Nanobody variants against a bacterial MIP18 family-like protein

The target was a bacterial MIP18 family-like domain-containing protein.

Target sequence: MSTFVTEELVYDALRTVLDPELGINIIDLGLVYVVTIGDDGRIGVTMTLTTPGCPMHASFSDDIEQTLWTSIPGLTGVDINLVWEPRWSPSMISNEGLAELGLI

Starting nanobody, numbered sequentially along the chain: EVQLVESGGGVVQPGGSLRLSCAASGFDFDQLNFYWYRQAAGIERELIASIFRSGNAAYVDSVKGRFTISRDNSENTMYLQMNSLRAEDTGLYYCAAKPSGYSGLNPYWGQGTLVTVSS

Structure prediction before any mutation:
Amino acid sequence: MSTFVTEELVYDALRTVLDPELGINIIDLGLVYVVTIGDDGRIGVTMTLTTPGCPMHASFSDDIEQTLWTSIPGLTGVDINLVWEPRWSPSMISNEGLAELGLI
Amino acid sequence: EVQLVESGGGVVQPGGSLRLSCAASGFDFDQLNFYWYRQAAGIERELIASIFRSGNAAYVDSVKGRFTISRDNSENTMYLQMNSLRAEDTGLYYCAAKPSGYSGLNPYWGQGTLVTVSS
Repeated sequence: MSTFVTEELVYDALRTVLDPELGINIIDLGLVYVVTIGDDGRIGVTMTLTTPGCPMHASFSDDIEQTLWTSIPGLTGVDINLVWEPRWSPSMISNEGLAELGLI
Repeated sequence: EVQLVESGGGVVQPGGSLRLSCAASGFDFDQLNFYWYRQAAGIERELIASIFRSGNAAYVDSVKGRFTISRDNSENTMYLQMNSLRAEDTGLYYCAAKPSGYSGLNPYWGQGTLVTVSS
């Protein structure tokens, strides 16, 4: 009721974030598994990466967090939770992501 | 290179209205996400409203219900309609834009337009 943050706003902000290896936004790559929004405007994002061993994990997570803070007014907190189950696979890529990669 | 020019600031009495404009050029307008920030004296610039290329918009609590952000893609212009203005709304208002698909990058900034709410 008092929160103005919606899943649509969070997904819109996350679509501005590109996977650094593939150059496709993380929503179209299927990297975001769960978005939670608390009554107080706290966001939780549960997501994975295409390459679990990438040393850029912390920097990428910080970039995502900063993107949410600078794109969505009224946030009270952001939690990024990187997970490895279920394992990401190319079947998770959206049709728009496939088209951008030249696969369809 | 995105270029942003704000206009519409001025002096207004409490309870009054202003409409700020942000004309954008140098990039495909349809691919930009836009933001309004304001900066009061002695305070860091604060994000107060956003509008995505989807048309979805968000606001901080202190302006929700009084301010409306909008975009007119045919005029390459983004707007902030400010109603029921209060003294605490006084500040320098910045238009900002980020191309779609940019991650972690600083936005492009306008030079700002001053809004003064005083009797």

All structures and outcomes here were computed, so each verdict describes a predicted interface that no experiment has checked.

Step 1. The swaps A58K/G101V underperformed the starting design by a wide margin in silico. The nanobody's A58, in CDR2, had rested against target L9 and P73, while G101 in CDR3 had grazed target R15, T16 and L18. The variant could not be placed reliably on the target. A long, charged lysine may have suited that nonpolar patch poorly, though replacing a flexible glycine with a branched valine could also have strained CDR3.

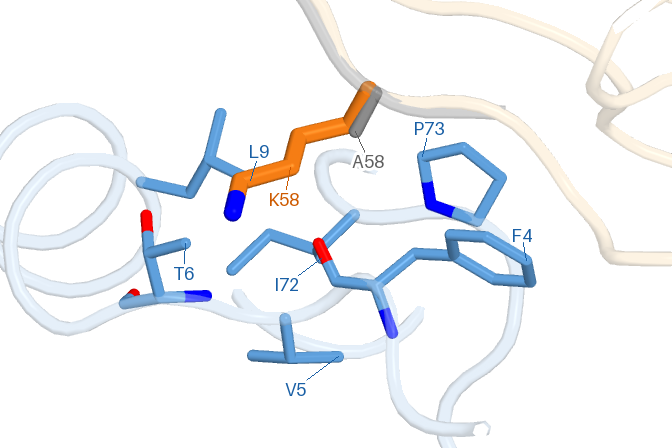
A58K laid onto the earlier design's pose, with the old side chain in gray, the new one in orange and target residues including F4, L9, I72 and P73 in blue. Only one of the repeated predictions is pictured each time, with dashes for its possible hydrogen bonds; only those that persist from model to model count as bonds in the text.

Step 2. With S50K/S103W, the nanobody fell far below the start in the predictions. S50 in CDR2 had made a hydrogen bond to the backbone of target S71, and S103 in CDR3 had only brushed target T16 and L18. No dependable complex emerged. Serine must sit close to its partner to form such a bond, so there was plausibly little room for lysine, although the bulky tryptophan may share the blame.

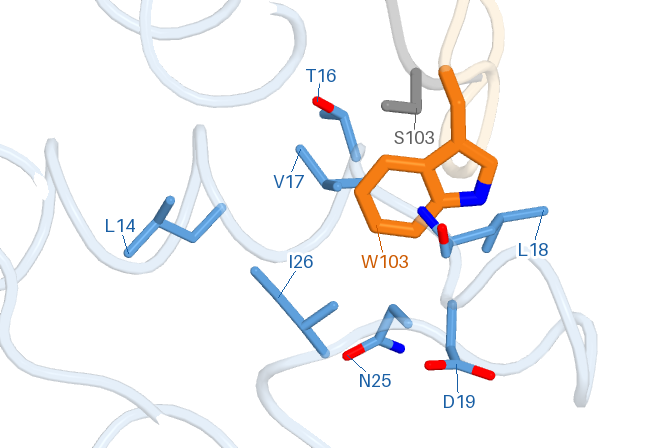
S103W on the earlier design's pose, near target T16, L18 and D19.

Step 3. S50Y/N56R, both in CDR2, underperformed heavily. The swaps replaced the serine bonded to the target's S71 backbone and the asparagine bonded to target D12. Arginine might seem a natural partner for an aspartate, but the prediction settled on no clear arrangement. Both new side chains were much larger than the old ones, which suggests that fit mattered more than any gain in charge pairing.

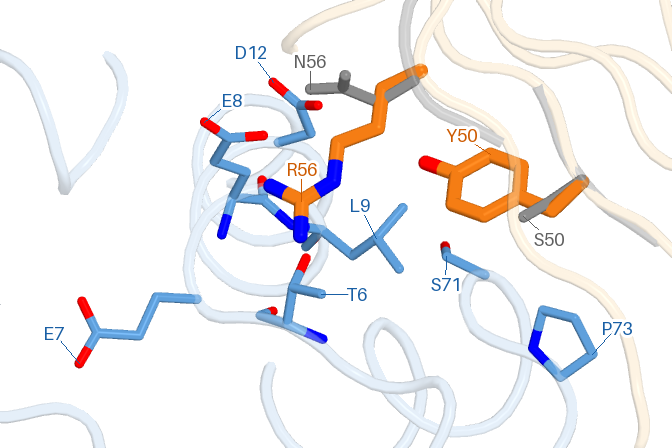
N56R and S50Y on the earlier design's pose, with target E8, D12, S71 and P73.

Step 4. Next came N56L/K98L, which did far worse than the start in silico. Leucine could not reproduce the hydrogen bond from the nanobody's N56 to target D12. In CDR3, K98 had lightly touched T67, T70 and S71, all hydroxyl-bearing residues on a target helix. Nonpolar replacements probably matched these polar surroundings badly, but the modelled complex was too uncertain to show new contacts.

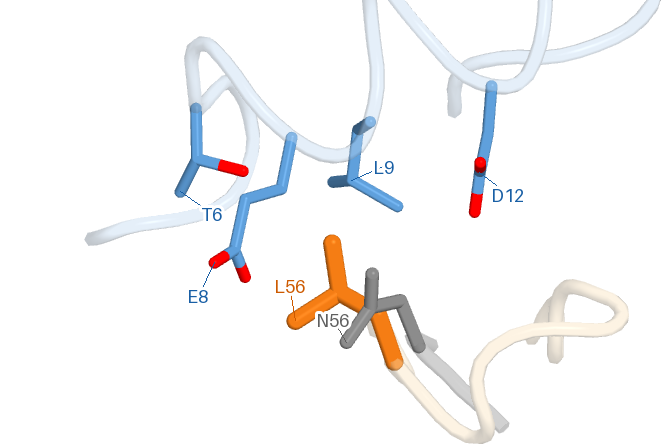
N56L beside target T6, E8, L9 and D12.

Step 5. The pair S50Y/Y59F also underperformed by a large margin, with no trustworthy placement. Y59 in CDR2 had only skimmed target F4 and P73, and phenylalanine removed just its hydroxyl. The likelier culprit was tyrosine at nanobody position 50, shared with step 3, which put a large ring where a small serine had met the target backbone.

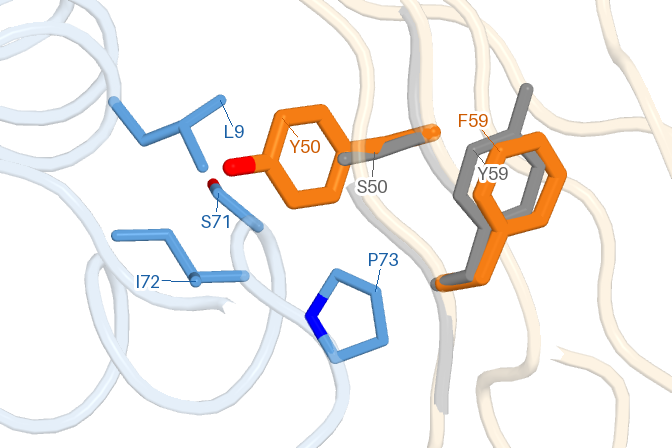
S50Y and Y59F overlaid on the earlier design's pose, near target L9, S71, I72 and P73.

Step 6. A57T/L105G came out far behind the starting design. The old contacts did not explain this: A57 in CDR2 had hardly reached target L9, and L105 in CDR3 had no consistent partner. The variant gave no reliable complex to inspect. Glycine may have made CDR3 too flexible, though that remains a guess.

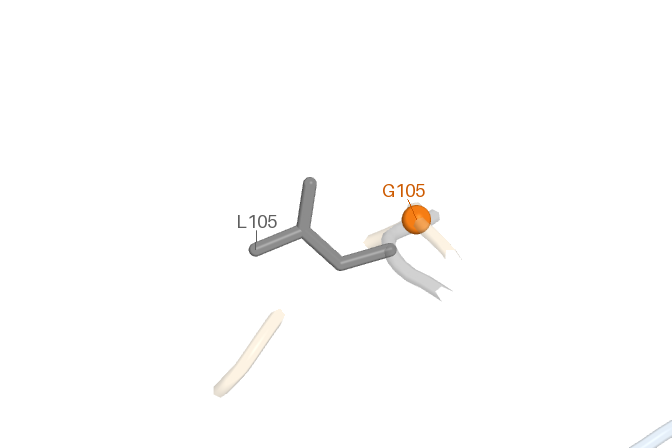
L105G on the earlier design's pose, with no target residue close enough to draw.

Step 7. Combining F52W/G101T produced a steep predicted decline. F52 in CDR2 had nestled among target L9, D12, A13 and S71, spanning two helical stretches, and the variant had no well-defined position on the target. Tryptophan kept the aromatic character but may have been too wide for that space. As in step 1, the nanobody's G101 also became a branched residue, leaving the cause unresolved.

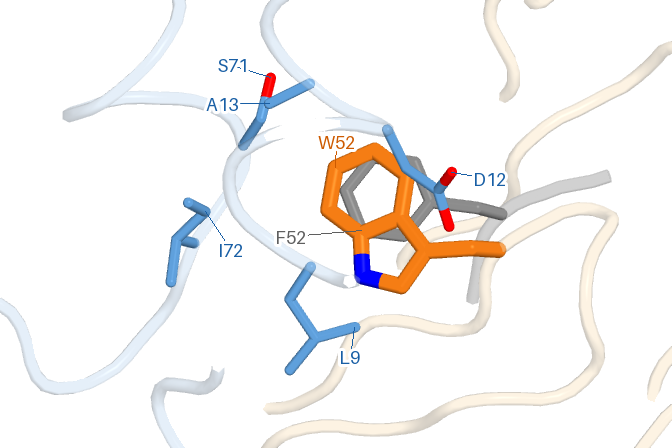
F52W among target L9, D12, A13, S71 and I72.

Step 8. Y35R/Y59L badly underperformed the start in silico. Y35 in CDR1 had lain against target S71, whereas the nanobody's Y59 had made only glancing contacts. The new interface could not be modelled with confidence. Trading a flat, neutral ring for a charged arginine may have been costly, since a charge sheltered from water generally needs a partner.

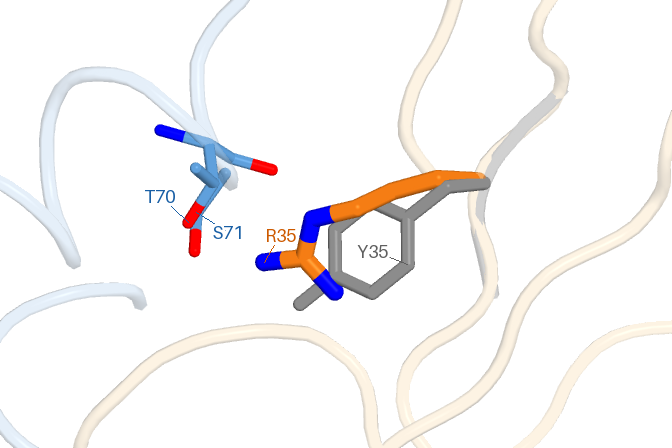
Y35R placed on the earlier design's pose, next to target T70 and S71.

Step 9. With Y35S/G101W, the nanobody performed about level with the start. Its S35 merely grazed target T70, giving up the tyrosine's packing on S71, while W101 settled against target L18. Elsewhere, the nanobody's N56 gained packing and a hydrogen bond with target E8, and its S100 formed a backbone-to-backbone hydrogen bond with target T16. These gains may have offset the missing ring. Neither swap was kept.

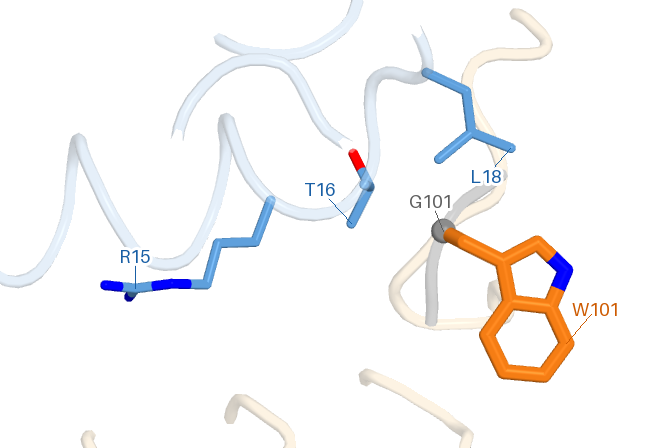
G101W alongside target R15, T16 and L18.

Step 10. Y35E/S54Y underperformed severely and yielded no credible complex. Glutamate introduced a charge where the nanobody's Y35 had covered target S71, and tyrosine replaced the small CDR2 serine that had bonded to target D12. Together with steps 8 and 9, this hinted that position 35 accepted a neutral residue more readily than either charge, although crowding at position 54 could also explain the loss.

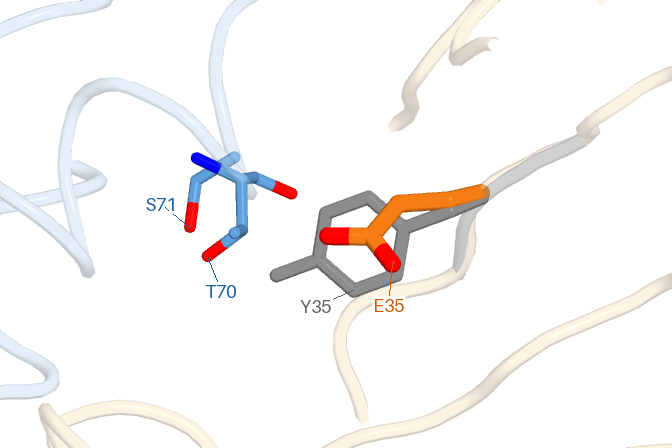
Y35E on the earlier design's pose, beside target T70 and S71.

Step 11. The swaps F34M/L105R outperformed the start in silico. Position 34 in CDR1 had no lasting target contact before or after. In CDR3, however, R105 reached a target helix that leucine had not engaged, lying against D63 and Q66 and forming a salt bridge with D63. The nanobody also gained hydrogen bonds from N33 to the target's D12 backbone, from Y35 to target S71 and from N56 to target E8. It lost the packing of L47 on target T70 and V60 on target P73, along with Y102's backbone bond to target T16. The new charge pair is the most plausible reason for the gain, though an indirect effect of M34 cannot be excluded. Both swaps were carried forward in the best design so far.

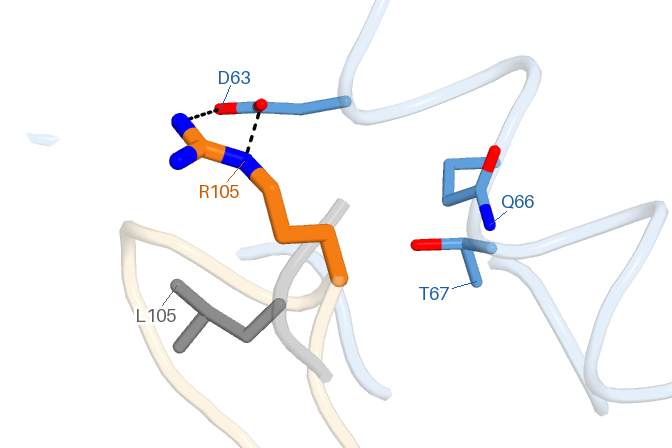
L105R with target D63, Q66 and T67, the old binder laid onto the new pose.

Step 12. Y59V/S103A roughly matched the best design so far. The nanobody's position 59 stayed in faint contact with target P73 and now brushed F4 too, while its position 103 shifted from grazing target D63 to grazing T16 and L18. Framework L47 regained target T70, but the nanobody lost N33's bond to target D12, N56's bond to target E8 and S100's packing on target T16. Neither original side chain seemed essential, and the swaps were not retained.

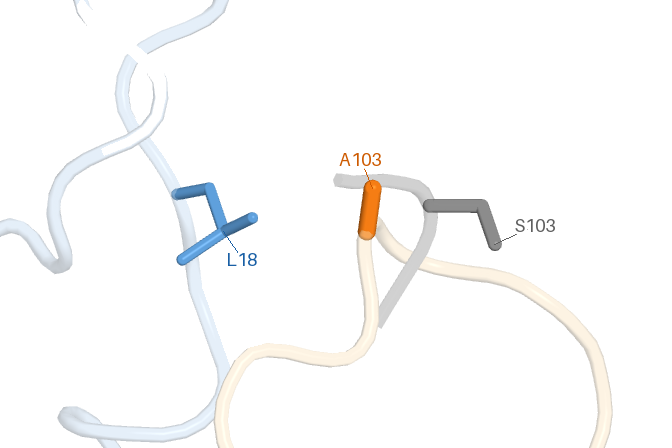
S103A near target L18, with the old binder laid onto the new pose.

Step 13. S50F/S54T greatly underperformed the best design so far, leaving the complex unresolved. Threonine kept a hydroxyl that could in principle still bond to target D12. Phenylalanine offered none to the target's S71 backbone and added considerable bulk. After the lysine and tyrosine variants, this pointed again to limited space at nanobody position 50.

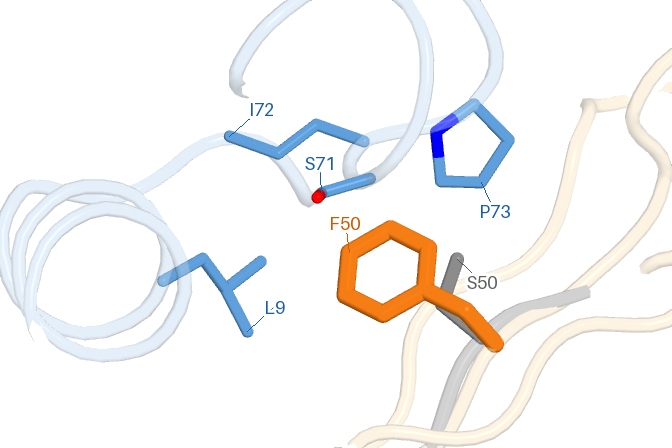
S50F overlaid on the earlier design's pose, among target L9, S71, I72 and P73.

Step 14. For S50V/N56I, the prediction was far poorer than for the best design so far. Both CDR2 residues had made hydrogen bonds, S50 to the target's S71 backbone and N56 to target E8 and D12. Valine and isoleucine side chains cannot make such bonds, and no convincing placement was found. Since these replacements added little bulk, the lost polar groups may have mattered in their own right.

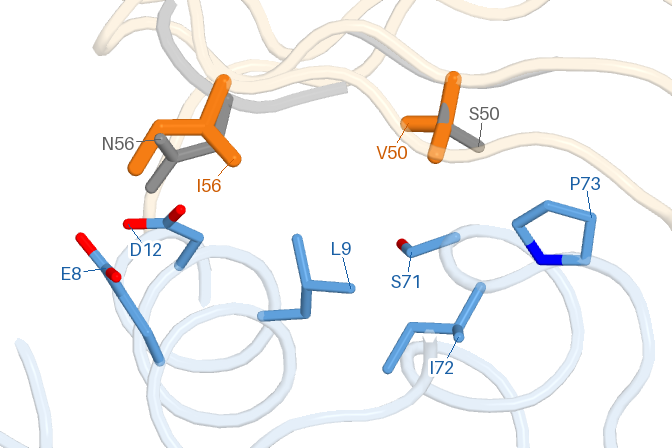
N56I and S50V on the earlier design's pose, with target E8, L9, D12 and S71.

Step 15. Y35R/S103T underperformed sharply in silico. By now the nanobody's Y35 both rested on target S71 and hydrogen-bonded to it, while its S103 scarcely met target D63. The new contacts were too uncertain to read. Serine to threonine was the milder change, so arginine at position 35, also present in step 8, was the stronger suspect.

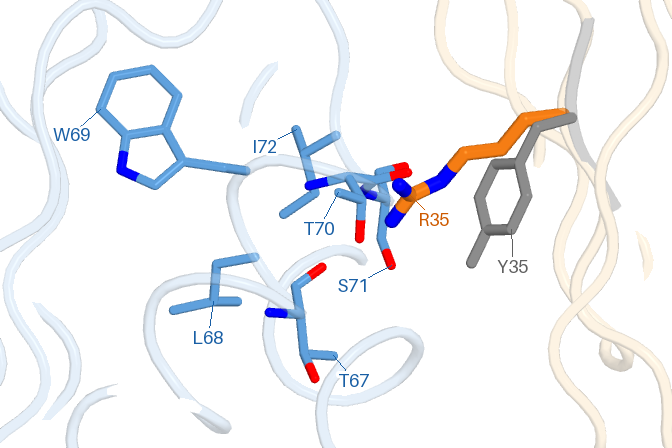
Y35R on the earlier design's pose, near target T67, T70, S71 and I72.

Step 16. The N56L/N106D variant trailed the best design so far by a long way. Here the contacts could be read: the nanobody's L56 lay against target E8 and L9, but the asparagine's hydrogen bonds to E8 and D12 were gone. Its N33 also lost the bond to the target's D12 backbone, and its S100 stopped packing against target T16 and L18. In CDR3, D106 gained a hydrogen bond to target Q66 where N106 had lacked a steady partner, but that apparently did not make up for the losses.

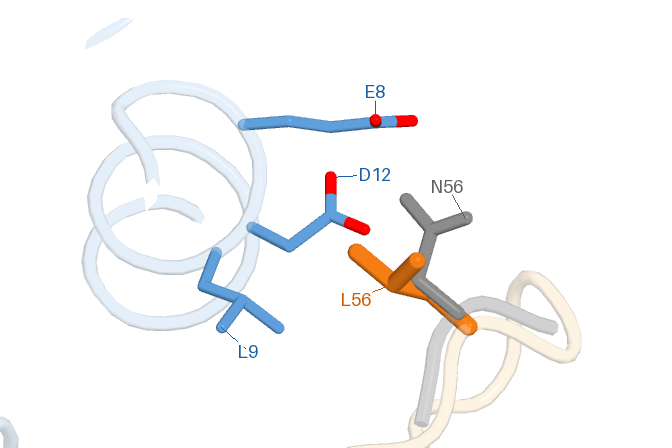
N56L next to target E8, L9 and D12.

Step 17. A58W/Y102I underperformed by a wide margin and could not be positioned with any certainty. The nanobody's small A58 had fitted against target L9 and P73, and Y102 in CDR3 had spread over target L18, D19, P20 and G23. Tryptophan may have overfilled the first site, as lysine perhaps did in step 1, though this pair alone could not separate that from the loss of the tyrosine.

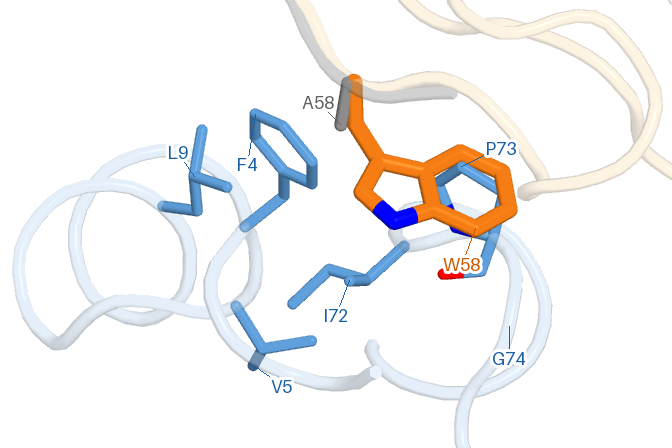
A58W placed on the earlier design's pose, among target F4, L9, I72 and P73.

Step 18. With F52L/S103D, the design dropped far below the best design so far, and no reliable complex was predicted. Leucine was still hydrophobic but may not have filled the space that the nanobody's F52 had occupied among target L9, D12, A13 and S71. The aspartate could also have been repelled by target D63, which the nanobody's S103 had lightly touched.

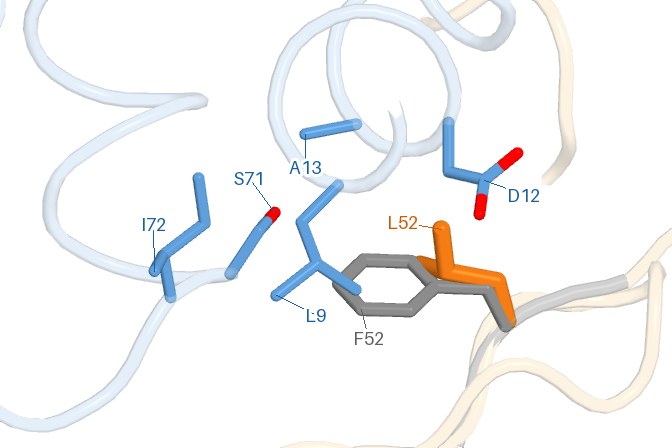
F52L on the earlier design's pose, with target L9, D12, A13 and S71.

Step 19. A57T/Y102N outperformed the best design so far in silico, and both swaps were kept. The nanobody's T57 grazed target L9 just as alanine had. Its N102 gave up the tyrosine's packing on target L18, D19, P20 and G23 and only brushed T16, while its S100 lost packing on target T16 and L18. Meanwhile, its R105 added a salt bridge to target D62. The smaller residue may have let CDR3 settle toward the acidic helix, though neither swap was tested alone. The result also made L105G the likelier problem in step 6.

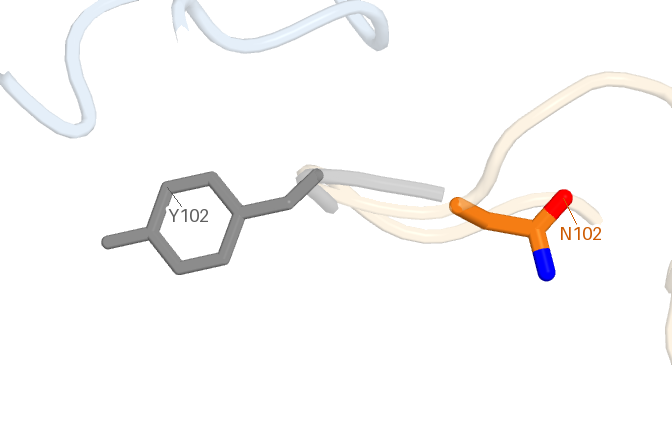
Y102N with the old binder laid onto the new pose and no target residue near enough to draw.

The best design overall carried F34M/A57T/Y102N/L105R. It far outperformed the start in silico, and its interface was predicted with confidence.

Final sequence: EVQLVESGGGVVQPGGSLRLSCAASGFDFDQLNMYWYRQAAGIERELIASIFRSGNTAYVDSVKGRFTISRDNSENTMYLQMNSLRAEDTGLYYCAAKPSGNSGRNPYWGQGTLVTVSS

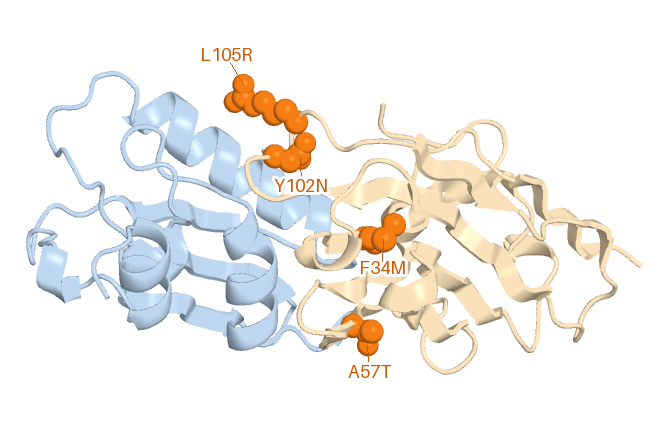
The whole final complex, with the target in pale blue, the binder in pale orange and the side chains that differ from the start as orange spheres.

Against this target, the predictions favored a closely fitted CDR2. That meant a small hydroxyl at nanobody position 50 for the target's S71 backbone, phenylalanine at 52 against target L9, D12, A13 and S71, and alanine at 58 against target P73. Short polar side chains, S54 and N56, bonded to target D12, with N56 also reaching E8. Around this core, the nanobody's Y35, Y37, L47 and K98 held the target stretch from T70 to P73. Its N33 bonded to the target's D12 backbone, and framework D61 and K64 rested on target S2 and F4.

In CDR3, the predictions favored a long, positive side chain at 105 facing target D62 and D63. Backbone hydrogen bonds ran from the nanobody's G101 to target T16 and from its G104 to target T67, and a large ring at 102 was dispensable.

The changes to avoid appeared to be extra bulk at nanobody positions 50 and 58, a larger or smaller residue at 52, a charge at 35, and a hydrophobic residue or long arginine at 56. Because every swap came paired with another, these preferences remain inferences, best supported where related changes underperformed repeatedly.